The residue that stands out in this site is a phenylalanine on a strand, a greasy aromatic ring in a neighborhood rich in charged and polar side chains. Around it the target offers lysines, glutamates and an aspartate, two threonines, asparagines, a few aliphatic residues and a pair of tyrosines, spread over strands, helices and loops. The target is a bacterial FkbM-type methyltransferase domain, from a family of enzymes that transfer methyl groups. The binder is a nanobody, a single antibody domain that reaches its target mainly through three loops, CDR1, CDR2 and CDR3.

Both the structures and the binding outcomes described here were computed from models, and none was measured in a laboratory.

Target sequence: MPTIKGALRRLKEAFQVACFPNKFYIYPKDKYLYHNLSYSQEGEDMMLARFFLEQTQGFYVDVGAHHPQRFSNTYYFYLKGWRGINIDAMPGSMENFNKLRPEDINLEFPISDSNQTLTYYEFNEPALNGFCEKTAHERDGLRHYKIIDEKKLITYTLAEILDKYLPLNQEIDFLNIDVEGLDCQVLKSNNWQKYRPKMVLIEDLNLSSLSCIEESTVAAFMNKQDYKLYGKSVCTLIFTAKS
Starting nanobody: QVQLVESGGGPVEAGGSLRLSCAASGRSLSGYILAWFRQAPGKEREFLSVLFWNSGNTSIADSVKGRFTMSRDPAKITVYLQMNGLKPEDTAVYYCAAADPFSVFYVDEAEEYADWGQGTQVTVSS

In silico complex, binder last:
Amino acid sequence: MPTIKGALRRLKEAFQVACFPNKFYIYPKDKYLYHNLSYSQEGEDMMLARFFLEQTQGFYVDVGAHHPQRFSNTYYFYLKGWRGINIDAMPGSMENFNKLRPEDINLEFPISDSNQTLTYYEFNEPALNGFCEKTAHERDGLRHYKIIDEKKLITYTLAEILDKYLPLNQEIDFLNIDVEGLDCQVLKSNNWQKYRPKMVLIEDLNLSSLSCIEESTVAAFMNKQDYKLYGKSVCTLIFTAKS
Amino acid sequence: QVQLVESGGGPVEAGGSLRLSCAASGRSLSGYILAWFRQAPGKEREFLSVLFWNSGNTSIADSVKGRFTMSRDPAKITVYLQMNGLKPEDTAVYYCAAADPFSVFYVDEAEEYADWGQGTQVTVSS
Repeated sequence: MPTIKGALRRLKEAFQVACFPNKFYIYPKDKYLYHNLSYSQEGEDMMLARFFLEQTQGFYVDVGAHHPQRFSNTYYFYLKGWRGINIDAMPGSMENFNKLRPEDINLEFPISDSNQTLTYYEFNEPALNGFCEKTAHERDGLRHYKIIDEKKLITYTLAEILDKYLPLNQEIDFLNIDVEGLDCQVLKSNNWQKYRPKMVLIEDLNLSSLSCIEESTVAAFMNKQDYKLYGKSVCTLIFTAKS
Repeated sequence: QVQLVESGGGPVEAGGSLRLSCAASGRSLSGYILAWFRQAPGKEREFLSVLFWNSGNTSIADSVKGRFTMSRDPAKITVYLQMNGLKPEDTAVYYCAAADPFSVFYVDEAEEYADWGQGTQVTVSS
């Protein structure tokens, strides 16, 4: 039979979770001992946590942020009190960020290597909305699905976004780039003379192992910017500034 | 605030050509976009084209692609709309608009633009 003290503790915990869902709570003894909670897809946040050990505050930039919590390389740090800029191209993507991460700078911008237009295809089913022309036309006319609108967005360079939105004199602790098919273009669009993150994370699906690193155009570019390879997850390369 | 003045409109016969000009003033256009819209009687403003001032890059609406082109002259701080193969359905008031791109979500939606010219009438006769 549970003790009165044990029953009161469980009631208090349930109340705190229901009333304060955004707060970090102390885990029950023995249930979570010796574990780390990761929000990233491949544990990248745990690799960054090791690098930034003892650093209680920091600033991130996340290009292709997608969701405020799910598969996030930044949410672990947000919970620790870090802040940053979250960027995603999908119209409406920042609604959940503004609700769950209101202290961050949450921006809806497509990022590319230049200013150009990008067509956004809207369907009668919002889950099918996207930027890929081929996929949109393949879906148009399947079952009851159809394109109901085509809107044109402006693409921006990462340098332009940082020039406008990065707080004055703010250093960037890490930059994460995970944009479907445009990762290298986003990488090249930064002003590496002006904005030098301590760590850079970028998806590279063409590099299956570290033994192929000499063939990586991303690695070659980062080396020219005076960054060195720090580590690799399954799909992500991690670089650190040499000085 | 950008001040915009369109010119070059007027009557033209079907199949003809016109070049519209939009002279800009009042502030630096660095980083700005300029767009052409038109409005036929009883209709909403229709997006035609956009130009990114810094690069000179343009995008043209599908409805006029191949007939209309947009360009700029940086020295005169002016953008142009070259209209070829004009049809009676091209009859409209043509407007130049400008915006700071960071205030624009959809480049092809007229309500997103803060600065507008007075417009120039183009009338295409059959």

Both chains are numbered sequentially from their first residue, so nanobody positions do not follow an antibody numbering scheme. The phenylalanine of the opening is F109 of the target. Each mutant was built on the parent, meaning the best design up to that point, and its changes were carried forward only if it was predicted to bind better. At the outset the parent was the starting nanobody, for which the modeling gave no trustworthy placement on the target.

The first mutant carried F to Y at position 52, in CDR2 of the nanobody. Without a reliable pose for the parent, what F52 touched could not be said. The F52Y variant was predicted to bind the target worse, so the parent was unchanged. The mutant had no dependable pose either, and the contacts therefore do not explain the result. In general terms, the change adds a polar hydroxyl to a ring that was purely hydrophobic.

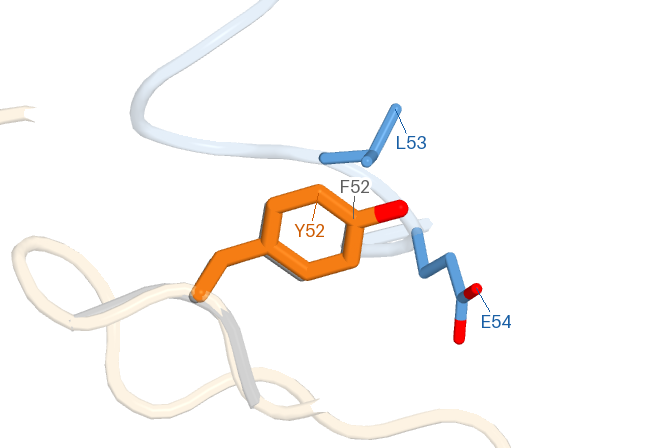
F to Y at position 52, with the old side chain gray, the new one orange and the target's residues, L53 and E54, blue; the old binder is laid onto the new pose. The close-ups each come from a single predicted structure, whose polar contacts are dashed; the text counts only contacts that most of the models share.

The next mutant carried D to N at position 108, in CDR3. Again the parent gave no reliable view of what D108 touched. Predicted affinity of the nanobody for the target following D108N, with the starting design as reference, increased by a large margin, and the mutant became the new parent. A confident pose now appeared. In it the side chain of N108 hydrogen-bonded to the backbone of the target's E150 and K152 and packed against K151 and K152. Asparagine is nearly the same size as aspartate but carries no negative charge, which probably suits a spot beside the acidic E150.

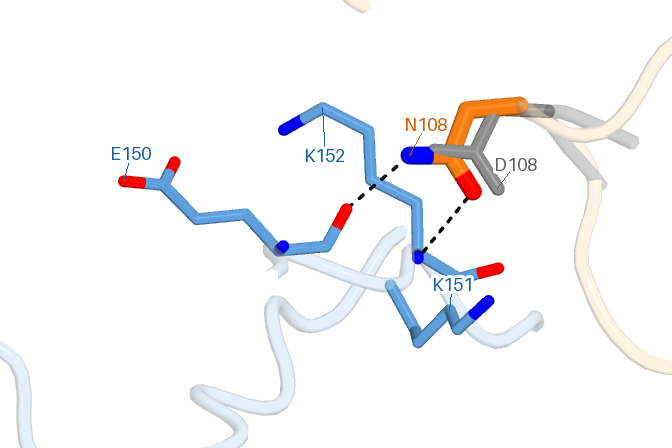
D to N at position 108, shown with E150, K151 and K152 of the target.

S to T at position 28 came next, in CDR1. In the parent, S28 made no lasting contact with the target. S28T probably made no difference to binding, and the parent was kept. T28 had no lasting contact either. The change added one methyl group at a place that the interface did not seem to use, which fits the flat prediction.

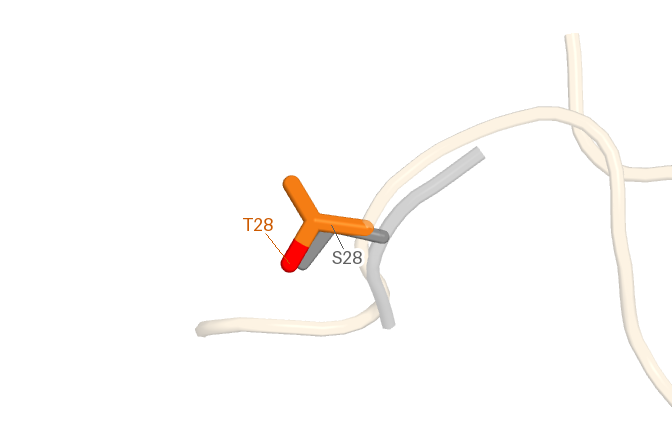
S to T at position 28, where no target residue lies close enough to be drawn.

The following mutant carried P to K at position 101, in CDR3. P101 contributed a hydrogen bond from its backbone to the target's Y156, and its side chain had no listed contact. For the P101K variant, the interface with the target was predicted to be better, and the mutant became the new parent, now carrying both N108 and K101. The backbone hydrogen bond to Y156 remained. The new side chain added a hydrogen bond to N115, packing against N115 and Y156, and a salt bridge with E160. A positive charge facing the negative E160 is the likeliest source of the gain.

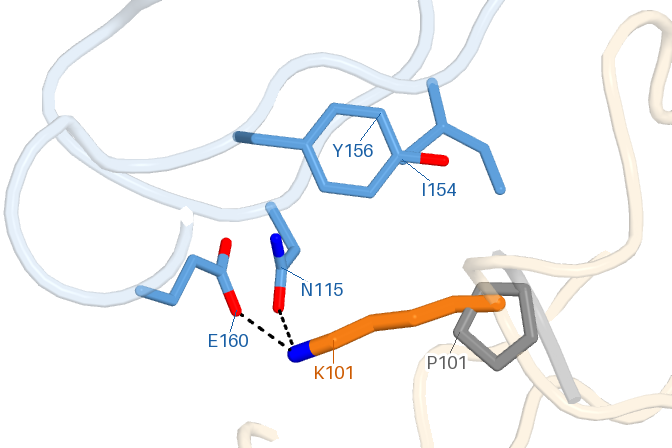
P to K at position 101, shown with N115, I154, Y156 and E160 of the target.

Attention then moved to position 106, also in CDR3, with Y to R. In the parent, the ring of Y106 packed against the target's K151 and L153. The Y106R variant was predicted to bind the target far worse, and the parent stayed. R106 did find a salt bridge with D149 and still packed against K151, but it also brought its positive charge close to that lysine. Nearby, the nanobody's F105 began to pack against L153, while N108 lost its hydrogen bonds to E150 and K152 and its packing on K151. The lost aromatic ring, with like charges now near each other, probably outweighed the new salt bridge.

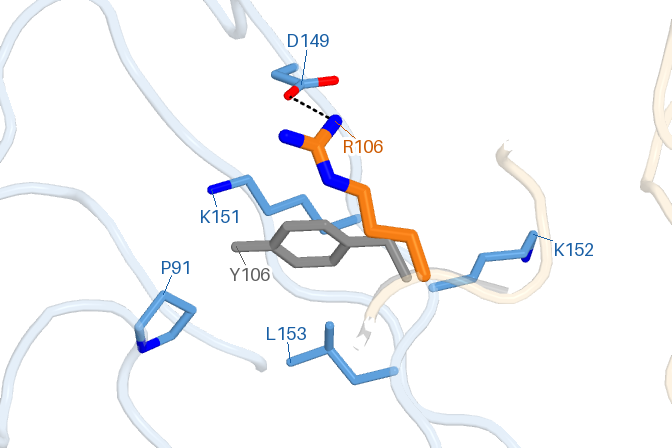
Y to R at position 106, shown with P91, D149, K151, K152 and L153 of the target.

The same position was changed again, this time Y to M at position 106. The residue replaced was the same tyrosine, resting on K151 and L153. Predicted affinity of the nanobody for the target following Y106M, with the parent as reference, decreased sharply, and the change was dropped. M106 still packed against K151 but no longer against L153, a contact that F105 picked up instead. N108 lost its packing on K151, and the nanobody's E109 lost its salt bridge with the same lysine. Methionine is hydrophobic and uncharged, so charge cannot be the whole story at this position; the missing aromatic ring is the feature both mutants shared.

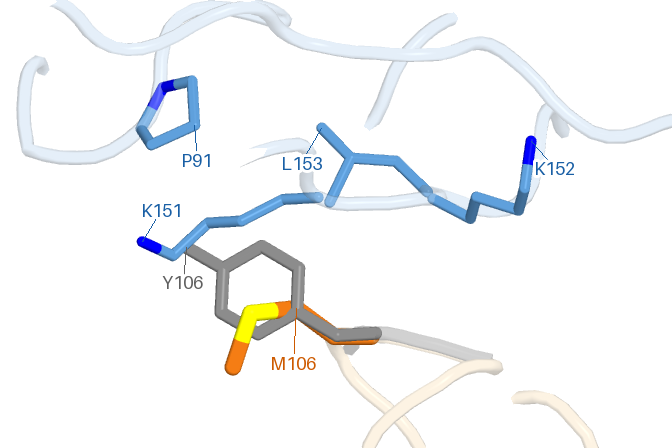
Y to M at position 106, shown with P91, K151, K152 and L153 of the target.

The next change was F to M at position 102, in CDR3. In the parent, F102 had the broadest packing of any nanobody residue, touching the target's F109, Y156, E160, I161 and K164. F102M probably impaired binding, and by a wide margin, so the parent was kept. M102 packed only against Y156 and K164, having lost F109, E160 and I161. V104 of the nanobody gained packing on I154, while K101 lost its packing on Y156. A flexible, non-aromatic chain probably covered this patch less well than a flat ring.

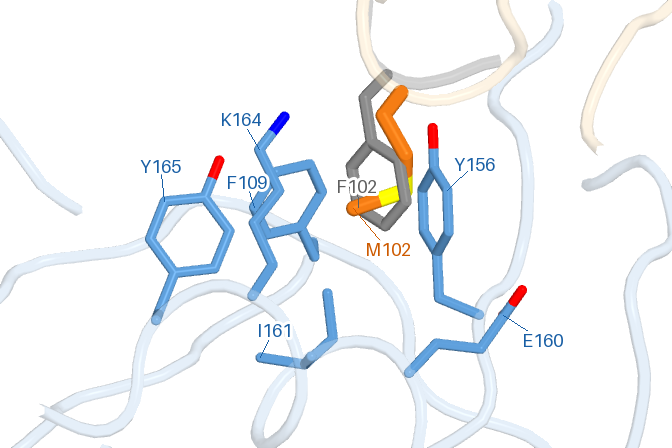
F to M at position 102, shown with F109, Y156, E160, I161, K164 and Y165 of the target.

F to L at position 102 followed, replacing the same broad set of contacts. For the F102L variant, the interface with the target was predicted to be far worse, and the parent stayed in place. This mutant had no dependable pose, so no new contacts can be described. Leucine is hydrophobic but smaller than phenylalanine and not aromatic, and the result agrees with the methionine mutant in suggesting that greasiness alone was not enough.

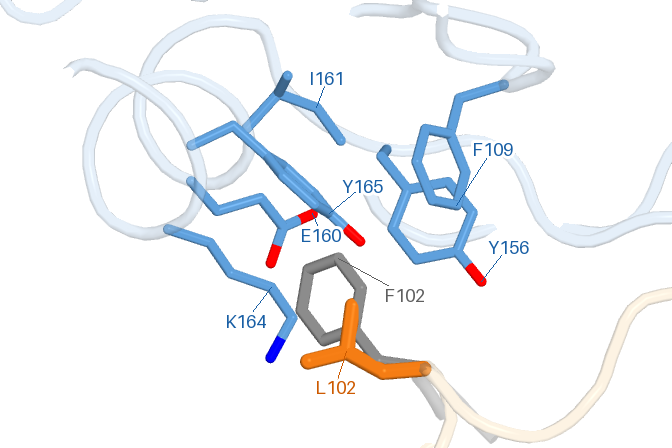
F to L at position 102, with the variant laid onto the earlier design's pose beside F109, Y156, E160, I161, K164 and Y165 of the target.

The next mutant carried N to V at position 57, in CDR2. The side chain of N57 hydrogen-bonded to the backbone of the target's N115. The N57V variant was predicted to bind the target about as well as the parent, which was retained. V57 cannot make that hydrogen bond through its side chain, and it kept only a slight contact with N115. The lost bond was probably worth little to the interface.

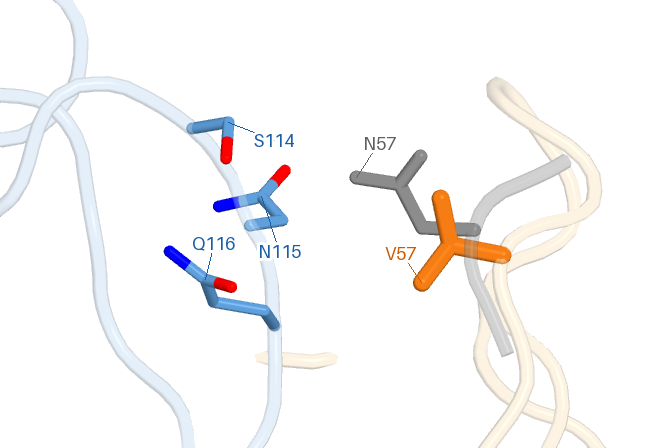
N to V at position 57, shown with S114, N115 and Q116 of the target.

Position 108 was then revisited with N to P. In the parent, N108 held the backbone of E150 and K152 through side-chain hydrogen bonds and packed against K151 and K152. Predicted affinity of the nanobody for the target following N108P, with the parent as reference, decreased greatly, and N108 was kept. P108 packed only against K152, and the whole pose shifted. I33 in CDR1 lost its packing on I154, and the acidic D62 and E109 moved away from the target's E150 and D149. Proline is uncharged, as asparagine is, but its side chain cannot hydrogen-bond, which probably explains much of the loss.

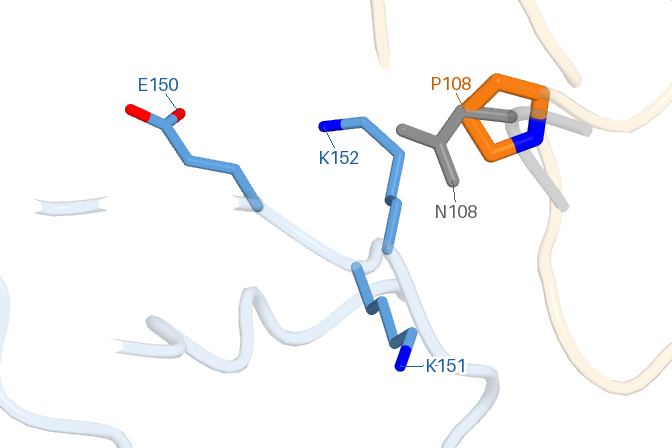
N to P at position 108, shown with E150, K151 and K152 of the target.

N to S at position 57 came next, replacing the side chain that bonded to the backbone of N115. N57S probably made no difference to binding, and the parent carried on unchanged. S57 was left with only a slight contact with N115. Serine is polar and valine is not, yet the two gave the same flat prediction, which supports the idea that the hydrogen bond from position 57 mattered little.

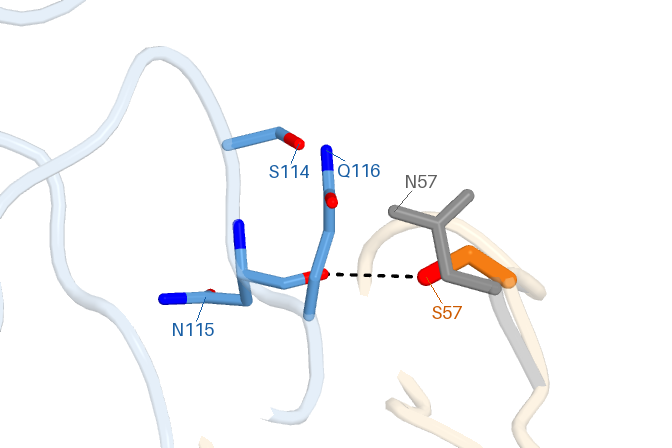
N to S at position 57, shown with S114, N115 and Q116 of the target.

Another CDR2 residue was next, with S to M at position 59. S59 hydrogen-bonded to the target's T117 and packed against it. For the S59M variant, the interface with the target was predicted to be worse, and the parent stayed. M59 packed against T117 and also reached K152, but the hydrogen bond was gone, and the nanobody's framework residue F47 lost its own packing on K152. The extra hydrophobic contact probably did not make up for the polar one that vanished.

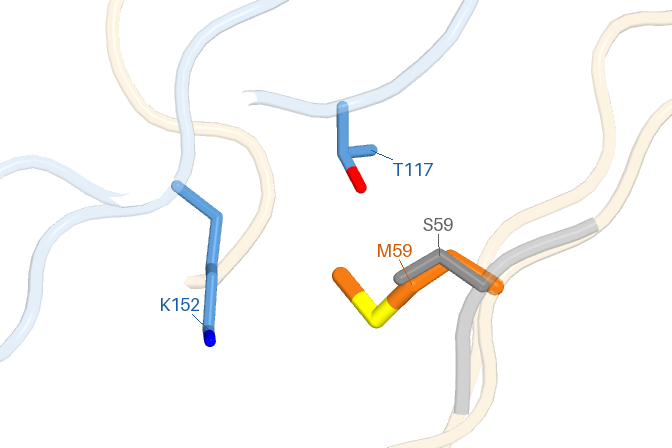
S to M at position 59, shown with T117 and K152 of the target.

Position 52 in CDR2 was then changed again, F to W. With a confident pose now available, F52 could be seen packing against the target's N115, Q116, T117 and I154. The F52W variant was predicted to bind the target far worse, and F52 was kept. W52 still packed against N115, Q116 and I154 but not T117. S55 of the nanobody gained a hydrogen bond to N115, while K101 lost its own to that residue and F47 lost its packing on K152. Tryptophan is larger than phenylalanine, and the added bulk probably disturbed its neighbors.

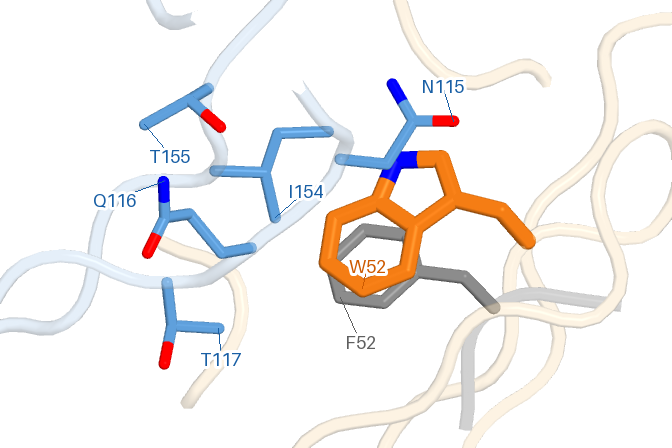
F to W at position 52, shown with N115, Q116, T117, I154 and T155 of the target.

K to H at position 101 was the next change. K101 hydrogen-bonded to N115, packed against N115 and Y156, formed a salt bridge with E160 and bonded to Y156 through its backbone. Predicted affinity of the nanobody for the target following K101H, with the parent as reference, decreased, and the lysine was kept. H101 retained the backbone bond and the packing on Y156, packed against E160 and hydrogen-bonded to it, but lost the salt bridge and its contacts with N115. Elsewhere S55 gained a hydrogen bond to the backbone of N115, N57 gained one to S114, and V104 packed against I154. Histidine is usually mostly uncharged at neutral pH, so it probably answered E160 less strongly than lysine did.

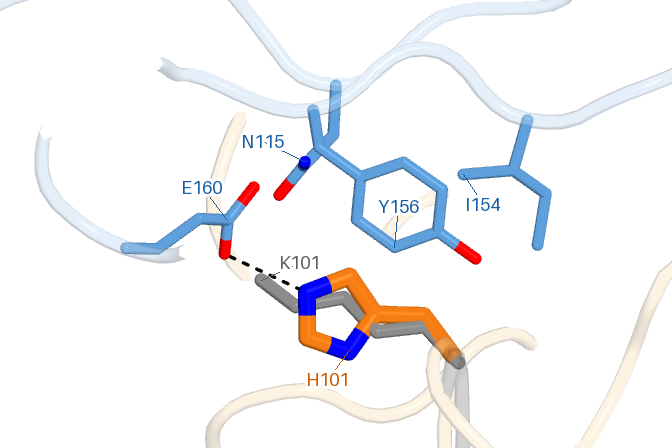
K to H at position 101, shown with N115, I154, Y156 and E160 of the target.

The next mutant carried S to V at position 59, replacing the serine that bonded to T117 and packed against it. S59V probably impaired binding, and strongly, so the parent remained. V59 still packed against T117 but made no hydrogen bond, and F52 lost its packing on the same threonine. Valine is close to serine in size but has no hydroxyl, so the missing polar group is the likely reason here, as it may have been for methionine.

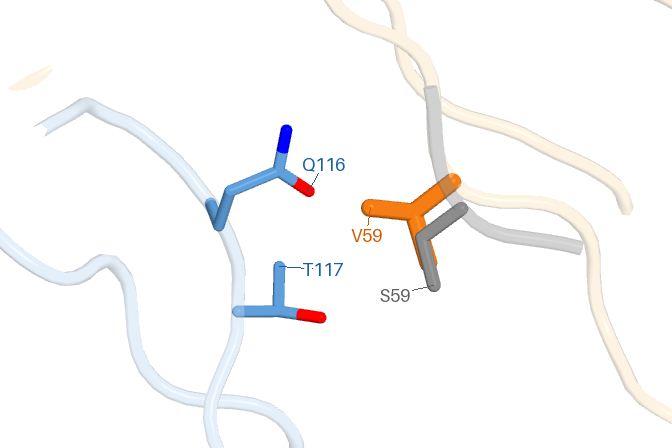
S to V at position 59, shown with Q116 and T117 of the target.

No later mutant displaced the parent that carried D108N and P101K, so that design was the overall best. It was predicted to bind far better than the starting nanobody, with a confident interface.

Best design: QVQLVESGGGPVEAGGSLRLSCAASGRSLSGYILAWFRQAPGKEREFLSVLFWNSGNTSIADSVKGRFTMSRDPAKITVYLQMNGLKPEDTAVYYCAAADKFSVFYVNEAEEYADWGQGTQVTVSS

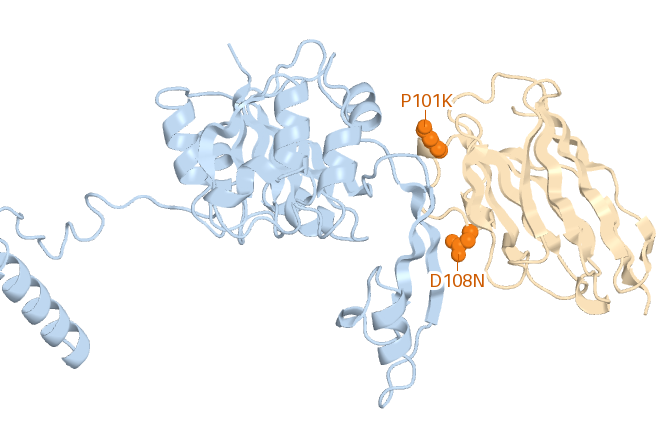
The whole complex, with the target in pale blue, the nanobody in pale orange and the side chains that differ from the start, at positions 101 and 108, as orange spheres.

What this target wants, as far as the predictions go, is a CDR3 that combines aromatic rings with well-placed polar groups. Position 102 favored phenylalanine, whose ring covered F109, Y156, E160, I161 and K164; methionine and leucine were both predicted to be far worse. Position 106 favored tyrosine against K151 and L153, since neither a charged arginine nor a greasy methionine stood in for it. Position 108 favored a neutral side chain that can hydrogen-bond to the backbone of E150 and K152. Asparagine met both needs, while aspartate brought a charge and proline had no side-chain hydrogen bond to offer. Position 101 favored lysine, which faced E160 and reached N115, over both proline and histidine.

In CDR2, position 52 favored phenylalanine over both tyrosine and tryptophan, although the tyrosine mutant was tried before any confident pose existed and its result is harder to read. Position 59 favored a small side chain with a hydroxyl beside T117, and hydrophobic replacements there were predicted to cost binding. Position 57 looked forgiving, and position 28 appeared to lie outside the interface, though only one change was tried there.

The predictions advise against trading the aromatic residues for flexible or smaller greasy ones, adding positive charge beside K151, or giving up the polar contacts at 59 and 108. Some questions remain open. D62 and E109 of the nanobody sit close to the like-charged E150 and D149, but neither was changed, and E109 also forms a salt bridge with K151. I33, F47 and V107 touch the target too, and their worth was never tested directly.